# Side-chain swaps in a minibinder against a restriction enzyme domain protein

The target was the type I restriction enzyme R protein N-terminal domain-containing protein from Bacteroidota.

Target sequence: MIPLNLPSFDIKLQGTREHPRIFDILRRRYISLTPEEWVRQSFIHYLIHHLGYPSTLLANEISLKVGQKTLRADSVLFNQSLQPRMIIEYKAPTIEITQKVFDQISAYNLLLHADYLIVSNGMKHYCCKMDYIGKKYLFLDHIPRYEEL

Starting minibinder sequence: MKFEIKDDDDNAIEVLKEIFKILESNSSKKDLKKAEKVLKKLEKRYKDNPQIQLRVEILFDKLYRAMQ

Modelled complex:
């Protein structure tokens, strides 16, 4: 697998060369391994093991249907009241992260009203804090630890 | 078990919080099935409310993990 700009984790791999699979620690099952999925699982391990995020408050692949629209959040952090705190979007390591990606995630965050937005391709990691009063988002210089939220 | 669903968002959120507590406490298969029925009712009743739909989807994810 391509090396990421993240610590190494004991991520379980399975399957064949033609149909490789990766263990999703949140959904507790093997799923198809893609470059984006490699980023997601590595980033989820990073949040849990280095940044103190409780695994019970994280979810992967949440699909939301509102009226005729279907939206998918790649990962969501929520609090004990089930309020979304953070939305995370992943890209394959070769995909450049641009302002357009943040415009897209912030647009669908209008429905979720999360406080933090993260985009990662495993090489670069960006975090914004929403400023709803100022109608903008502010880039942070690091991915916050769970206790900073 | 039967949850009484009132026609307001605050009541629906309180029911969802109670389901979350049940899912965190190593509940019986009977309680998990009851929670599933309530979640399906809330999903249908509040299909145009994104905050309730989000909570329903999060709890379905946790419910199905507990049933495995």
């Amino acid at each position: 697998m391509i090396p990421l700009n993240l610590p190494s984790f004991d991520i379980k791999l399975q399957g064949t060369r033609e149909h490789p699979r990766i263990f999703d620690i949140l959904r507790r099952r093997y799923i198809s391994l893609t470059p984006e999925e490699w980023v997601r699982q590595s980033f989820i391990h990073y949040l849990i093991h280095h940044l103190g995020y409780p695994s019970t408050l994280l979810a992967n692949e949440i699909s939301l249907k509102v009226g005729q629209k279907t939206l998918r959040a790649d990962s969501v952090l929520f609090n004990q009241s089930l309020q979304p705190r953070m939305i995370i979007e992943y890209k394959a390591p070769t995909i450049e992260i641009t302002q357009k990606v943040f415009d897209q995630i912030s647009a669908y965050n209008l429905l979720l009203h999360a406080d933090y937005l993260i985009v990662s391709n495993g090489m670069k990691h960006y975090c914004c804090k929403m400023d709803y009063i100022g109608k903008k988002y502010l880039f942070l210089d690091h991915i916050p630890r769970y206790e900073e939220l | 078990m039967k949850f009484e669903i009132k026609d307001d968002d605050d009541n629906a959120i309180e029911v969802l919080k109670e389901i979350f507590k049940i899912l965190e406490s190593n509940s019986s298969k009977k309680d998990l099935k009851k929670a599933e029925k309530v979640l399906k009712k809330l999903e249908k009743r509040y299909k145009d409310n994104p905050q309730i739909q989000l909570r329903v989807e999060i709890l379905f994810d946790k419910l199905y993990r507990a049933m495995q």

All structures and binding effects described here were predicted by computation, and none was measured at the bench.

## The start of helix 3 and the face of helix 1

Q51K — predicted call: no difference. Gln51, early in binder helix 3, had hydrogen-bonded to the backbone of target Leu111, whereas lysine found no lasting partner. That bond apparently contributed little. The starting design remained the parent sequence, the running best on which each variant was built.

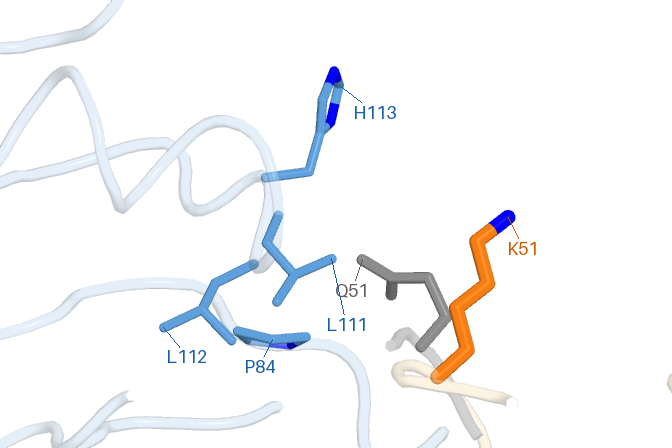
Q51K near target Pro84, Leu111, Leu112 and His113, with the old side chain in gray, the new one in orange and target residues in blue. Dashes in these pictures mark polar contacts in a single prediction; the text follows the consensus of the predictions, so the two can differ.

L16S+Q53I was likely a wash, by prediction. In binder helix 1, Leu16 only grazed target Leu82, as did serine. In helix 3, Gln53 and its replacement both just brushed target Leu64 and Lys65. Changes of polarity seemed to matter little at the fringe of the interface, and neither swap was kept.

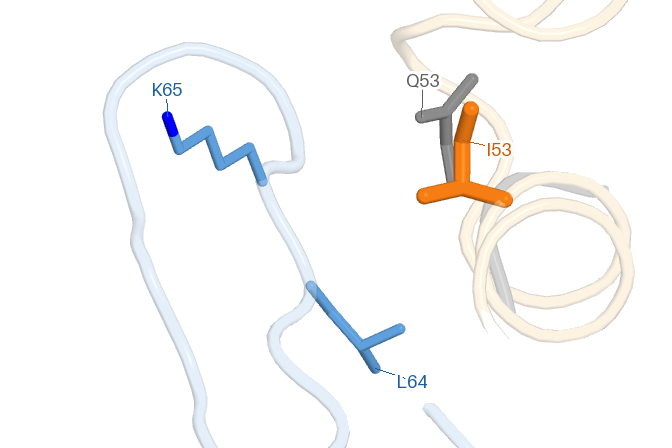
Q53I beside target Leu64 and Lys65.

The K17Y variant was predicted to bind less strongly. Lys17, in binder helix 1, had rested against Ser81 in a target loop, and with tyrosine the binder could not be placed reliably. A rigid aromatic ring may have suited this polar spot less well than a flexible, charged chain.

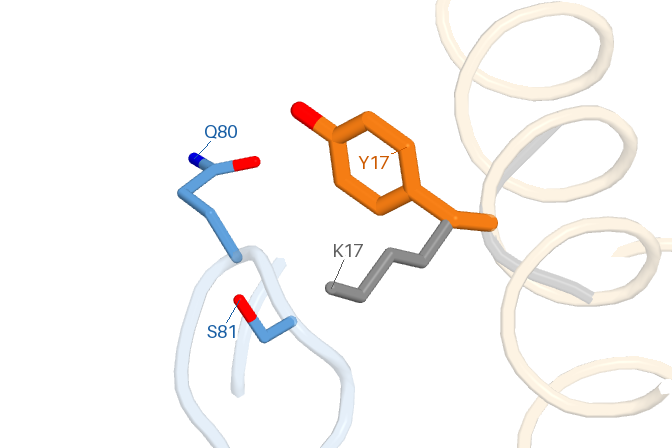
K17Y laid onto the parent's pose, beside target Gln80 and Ser81.

Against the target, the E24Y+L54F variant was computed to perform far worse than the parent sequence. Binder Glu24, in helix 1, had skimmed target Thr56, while binder Leu54, in helix 3, had nestled against target Pro84 and Leu112. The variant gave no dependable complex. Phenylalanine may have crowded that nonpolar patch, but its effect could not be separated from that of the tyrosine.

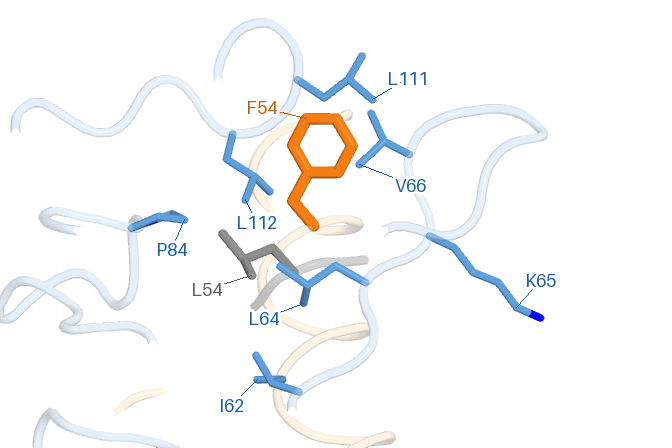
L54F among target Ile62, Leu64, Lys65, Val66, Pro84, Leu111 and Leu112.

The E24A+Q53I variant bound the target far worse, according to the prediction. Binder Glu24 had made only glancing contact with target Thr56, and binder Gln53 with target Leu64 and Lys65, so the contacts did not explain why the placement became uncertain. The earlier tolerance of Q53I cast suspicion on losing the glutamate, though E24A was never tried alone.

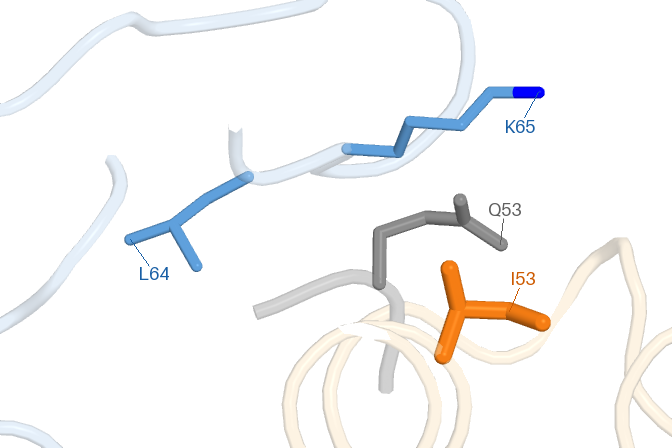
Q53I, from E24A+Q53I, beside target Leu64 and Lys65.

The expected effect of K17R+L59E was much weaker binding. Binder Lys17 had leaned on target Ser81, and Leu59 of binder helix 3 on target Leu82. No convincing binding mode remained. Arginine kept the positive charge with a larger head, while glutamate put a charge where two leucines had met. Either swap could have disturbed the fit against this loop.

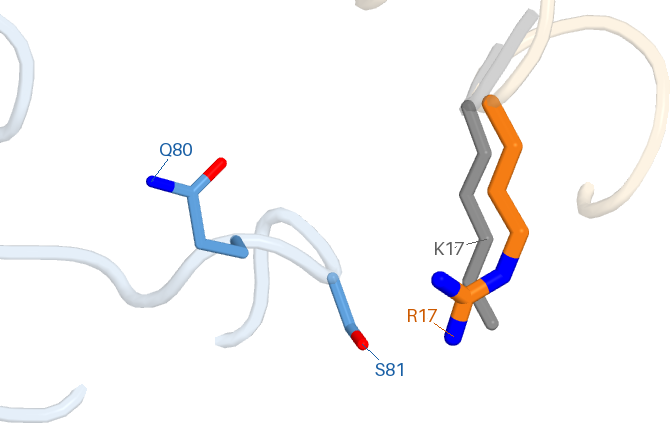
K17R superposed on the parent's pose, near target Gln80 and Ser81.

F20L — predicted call: worse. Phe20, in binder helix 1, had spread across target Leu57, Phe78, Gln80 and Leu82, and with leucine the binder's position was unsettled. Since leucine is also hydrophobic, the loss suggested that this mostly nonpolar surface called for the reach and flat face of a ring.

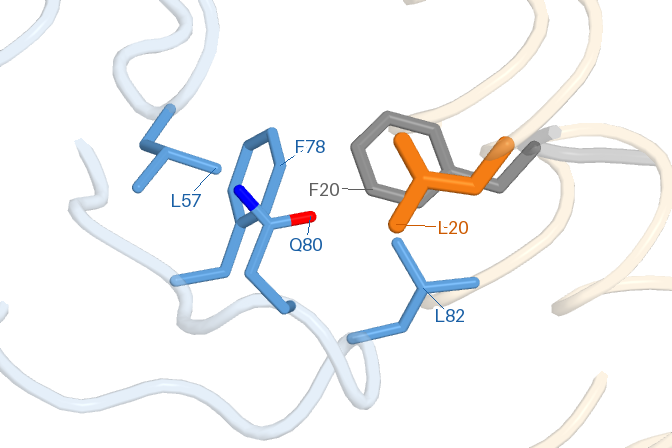
F20L facing target Leu57, Phe78, Gln80 and Leu82.

## The approach to helix 3 and the target's Ser81 loop

P50V came out of the computation as a likely wash. At the start of binder helix 3, valine lay against target Val66 and Leu111 just as proline had. Binder Asp48 gained a hydrogen bond to the backbone of target Gly67, and binder Leu54 and Glu57 settled against target Leu64. These additions brought no evident advantage, and the swap was left behind.

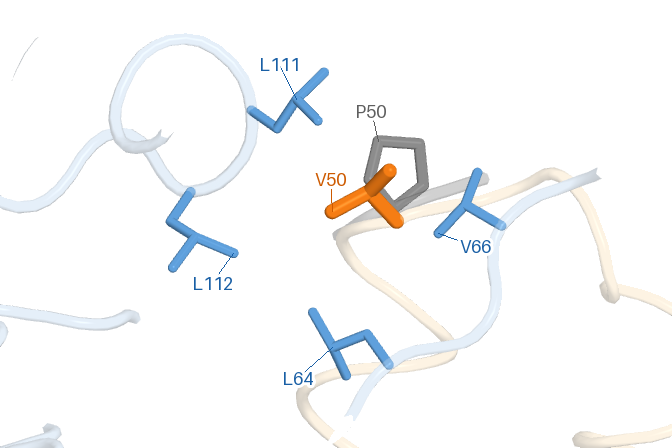
P50V near target Leu64, Val66, Leu111 and Leu112.

The K47R variant was expected to bind about as strongly as the parent sequence. Lys47, in a binder loop, had hardly reached target Lys65, Val66 and Gly67, and arginine held no persistent contact. Keeping the charge at so peripheral a site plausibly changed little. Lysine stayed.

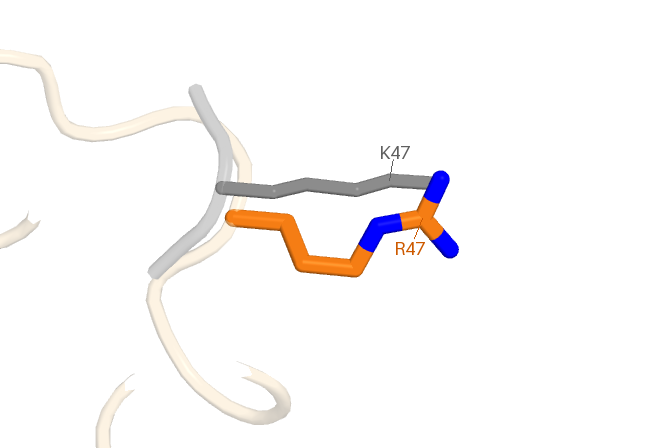
K47R, with no target residue near enough to be drawn.

Against the target, the modelled K17L+Q51M variant performed worse than the parent sequence. It replaced both the binder lysine that met target Ser81 and the glutamine that bonded to the backbone of target Leu111, and it lacked a trustworthy pose. Since Q51K had shed that bond harmlessly, position 17 was the likelier cause, although this pair could not establish it.

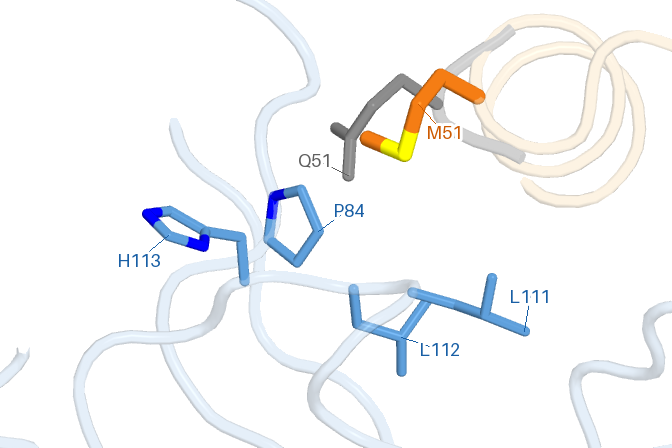
Q51M near target Pro84, Leu111, Leu112 and His113.

The L54I variant bound the target better, by prediction. Binder Leu54 had touched target Pro84 and Leu112, and isoleucine kept both while also reaching Ile62 and Leu64 on a target strand. The two side chains are the same size, so branching nearer the backbone probably gave a closer fit to this hydrophobic patch. L54I entered the parent sequence.

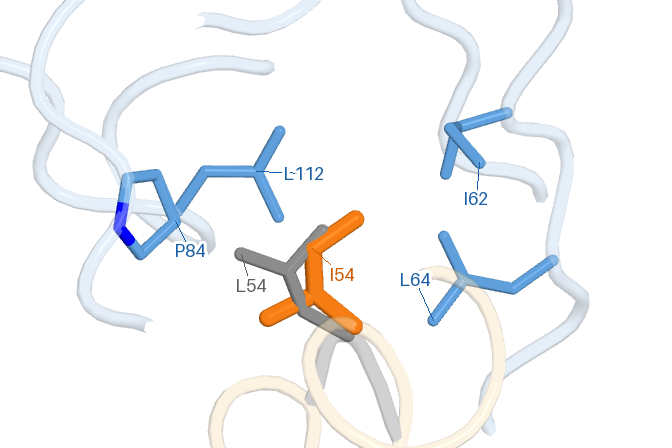
L54I among target Ile62, Leu64, Pro84 and Leu112.

The computed effect of K17L on this new parent sequence was far weaker binding. Binder Lys17 had still rested on target Ser81, but with leucine no reliable complex emerged. Here the swap stood alone. Together with K17Y, it suggested that the site favored lysine's charge or flexibility over hydrophobic bulk.

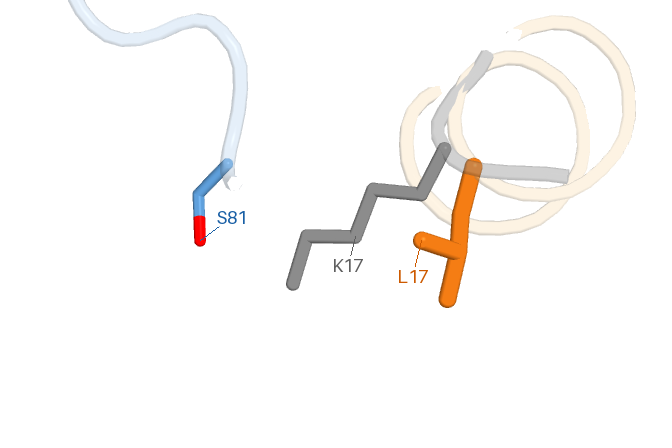
K17L laid onto the parent's pose, beside target Ser81.

## Along helix 3 and the target's strands

Y64D — predicted call: better. Neither tyrosine nor aspartate, late in binder helix 3, kept a stable contact with the target, so the contacts left the gain unexplained. One possibility was a longer-range attraction between the new negative charge and target Arg27, Arg28 and Arg29. Y64D was carried forward alongside L54I.

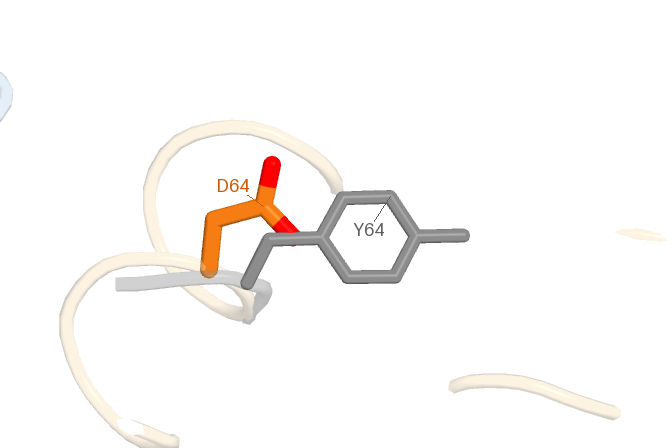
Y64D, with no target residue close enough to appear.

P50V+I54S was likely a large setback, as modelled. Binder Pro50 had sat against target Val66 and Leu111, and binder Ile54 against target Leu64, Pro84 and Leu112. The variant could not be positioned with confidence. P50V alone had been neutral in the starting design, which pointed to serine being too small and polar to cover the patch.

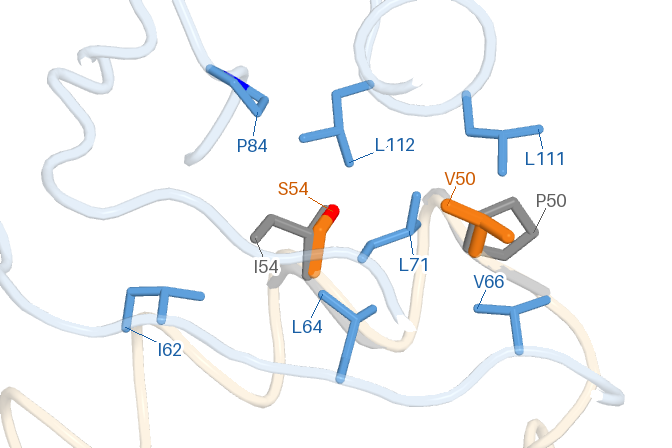
P50V+I54S overlaid on the parent's pose, with target Ile62, Leu64, Val66, Leu71, Pro84, Leu111 and Leu112.

The Q53W variant was predicted to bind much less strongly. In this parent sequence, binder Gln53 lay against target Leu64 and Val66, and tryptophan left the complex poorly defined. Isoleucine had been tolerated here in one earlier pair, so the bulk of the indole ring seemed a likelier problem than its hydrophobicity.

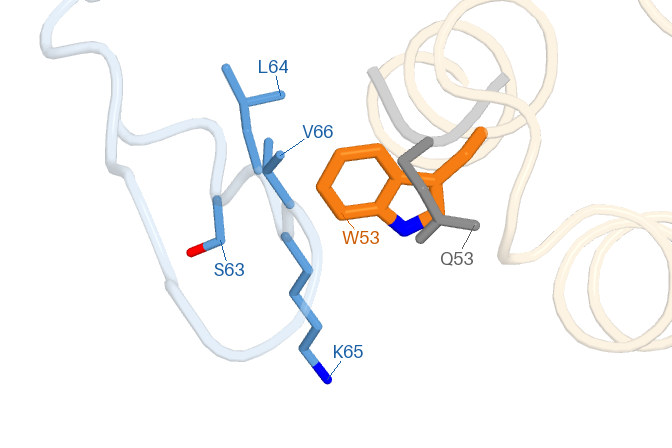
Q53W beside target Ser63, Leu64, Lys65 and Val66.

Against the target, the I58F+D61K variant was computed to outperform the parent sequence. In the middle of binder helix 3, Ile58 had contacted target Phe78, whereas phenylalanine extended to target Leu57, Ala59 and Leu82 as well. Binder Lys61 kept the aspartate's contact with target Ile62 and added a hydrogen bond to the backbone of target Glu61.

Elsewhere, binder Ile54, Glu57 and Arg65 gained contacts with target Phe78, Ile62 and Arg28, respectively. Binder Pro50 and Lys62 drew away from target Leu111 and Phe78, and binder Arg65 lost its bond to the backbone of target Leu26. The ring may have filled nonpolar space more fully, and lysine may have suited the nearby glutamate better than an acid did, but neither swap was isolated. Both joined the parent sequence.

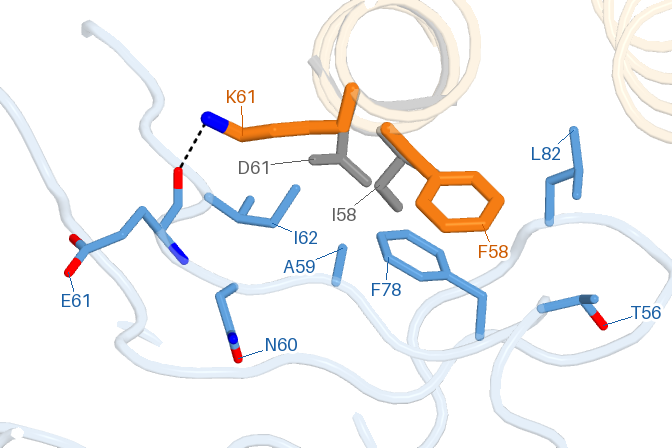
I58F+D61K among target Thr56, Ala59, Asn60, Glu61, Ile62, Phe78 and Leu82.

## Around target Leu82 and the binder's C-terminus

The F20Y+Q68N variant bound the target worse, in the prediction. At binder position 20, tyrosine preserved the contacts with target Leu57 and Leu82. The binder's terminal Gln68 had hydrogen-bonded to the backbone of target Arg27, but asparagine made no sustained contact. The shorter amide may have fallen out of reach, or the tyrosine hydroxyl may have sat poorly among leucines.

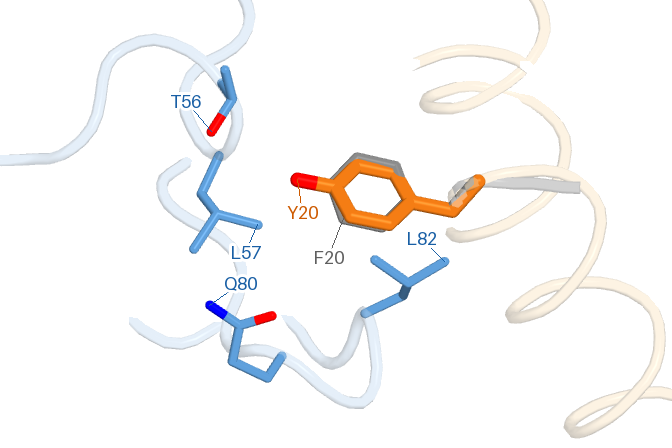
F20Y facing target Thr56, Leu57, Gln80 and Leu82.

The expected effect of K17L, repeated on the current parent sequence, was again much weaker binding. Binder Lys17 now lay along both Ser81 and Leu82 of the target, and the variant had no credible placement. The gains in helix 3 had apparently not made this helix 1 lysine dispensable.

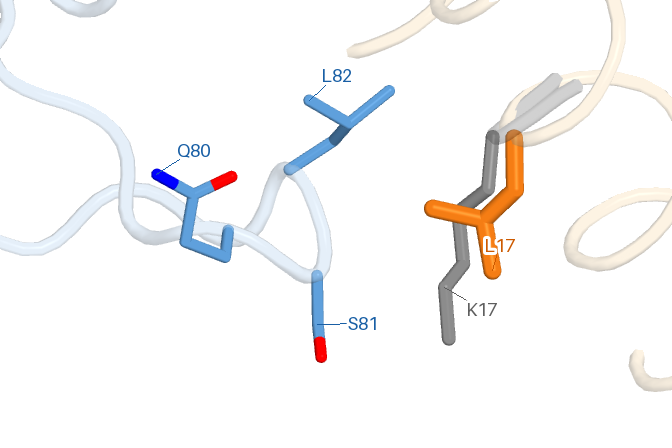
K17L superposed on the parent's pose, near target Gln80, Ser81 and Leu82.

F58N — predicted call: far worse. Binder Phe58 had covered target Leu57, Ala59, Phe78 and Leu82, and with asparagine no well-defined complex was found. A short polar amide probably left that surface underfilled while finding few hydrogen-bond partners there. Phenylalanine was retained.

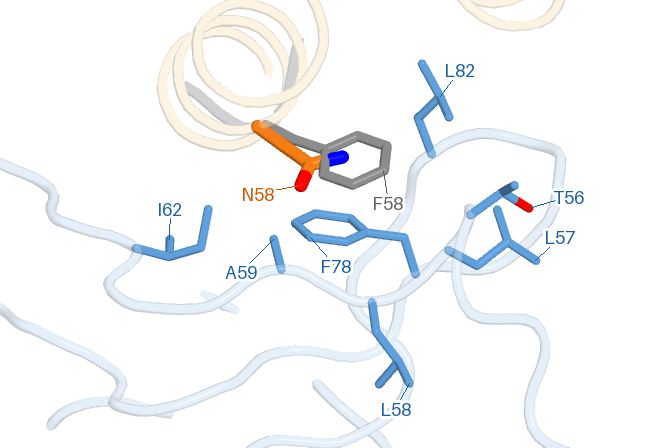
F58N laid onto the parent's pose, with target Thr56, Leu57, Leu58, Ala59, Ile62, Phe78 and Leu82.

## The whole interface

The best design overall carried L54I+I58F+D61K+Y64D. It was predicted to be far better than the starting design, and its interface was modelled with confidence.

Final sequence: MKFEIKDDDDNAIEVLKEIFKILESNSSKKDLKKAEKVLKKLEKRYKDNPQIQIRVEFLFKKLDRAMQ

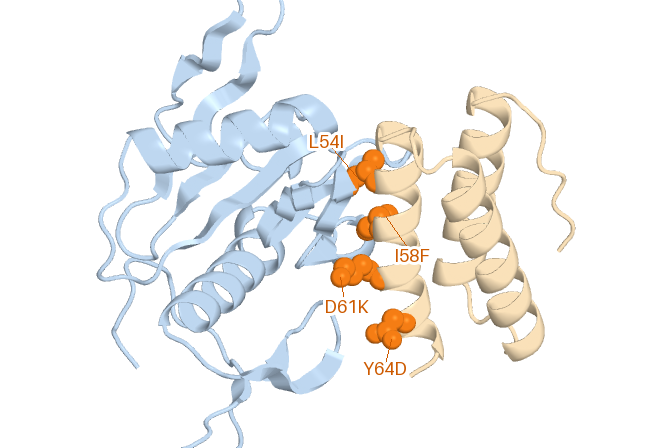
The whole final complex, with the target in pale blue, the binder in pale orange and the side chains that differ from the start as orange spheres.

The predictions favored a hydrophobic center with closely matched shapes. Binder position 54 did best with isoleucine, set against target Ile62, Leu64, Phe78, Pro84 and Leu112. Phenylalanines at binder positions 20 and 58 shared target Leu57 and Leu82, with Phe58 also covering target Ala59 and Phe78. Binder Leu59 added to the cover over target Leu82.

Around that center, the favored design was polar. Binder Lys17 lay on the target's Ser81 loop, and binder Glu24 on target Thr56. Binder Arg55, Glu57, Lys61, Lys62 and Gln68 hydrogen-bonded to the target backbone at Ser81, Ser63, Glu61, Thr56 and Arg27, respectively. Binder Asp64 formed a salt bridge with target Arg29 in the final model, though none had appeared when the swap was made. Binder Arg65 sat close to the like charge of target Arg28, a possible cost that went untested.

The predictions argued against leucine or tyrosine at binder position 17, leucine at 20, tryptophan at 53, and a small polar side chain at 58 or, probably, at 54. Paired swaps gave weaker grounds for preserving binder Glu24, Leu59 and Gln68. The single swaps at binder positions 47, 50 and 51 made little difference, so the predictions favored attention to the fit of the hydrophobic center, with Lys17 kept beside it.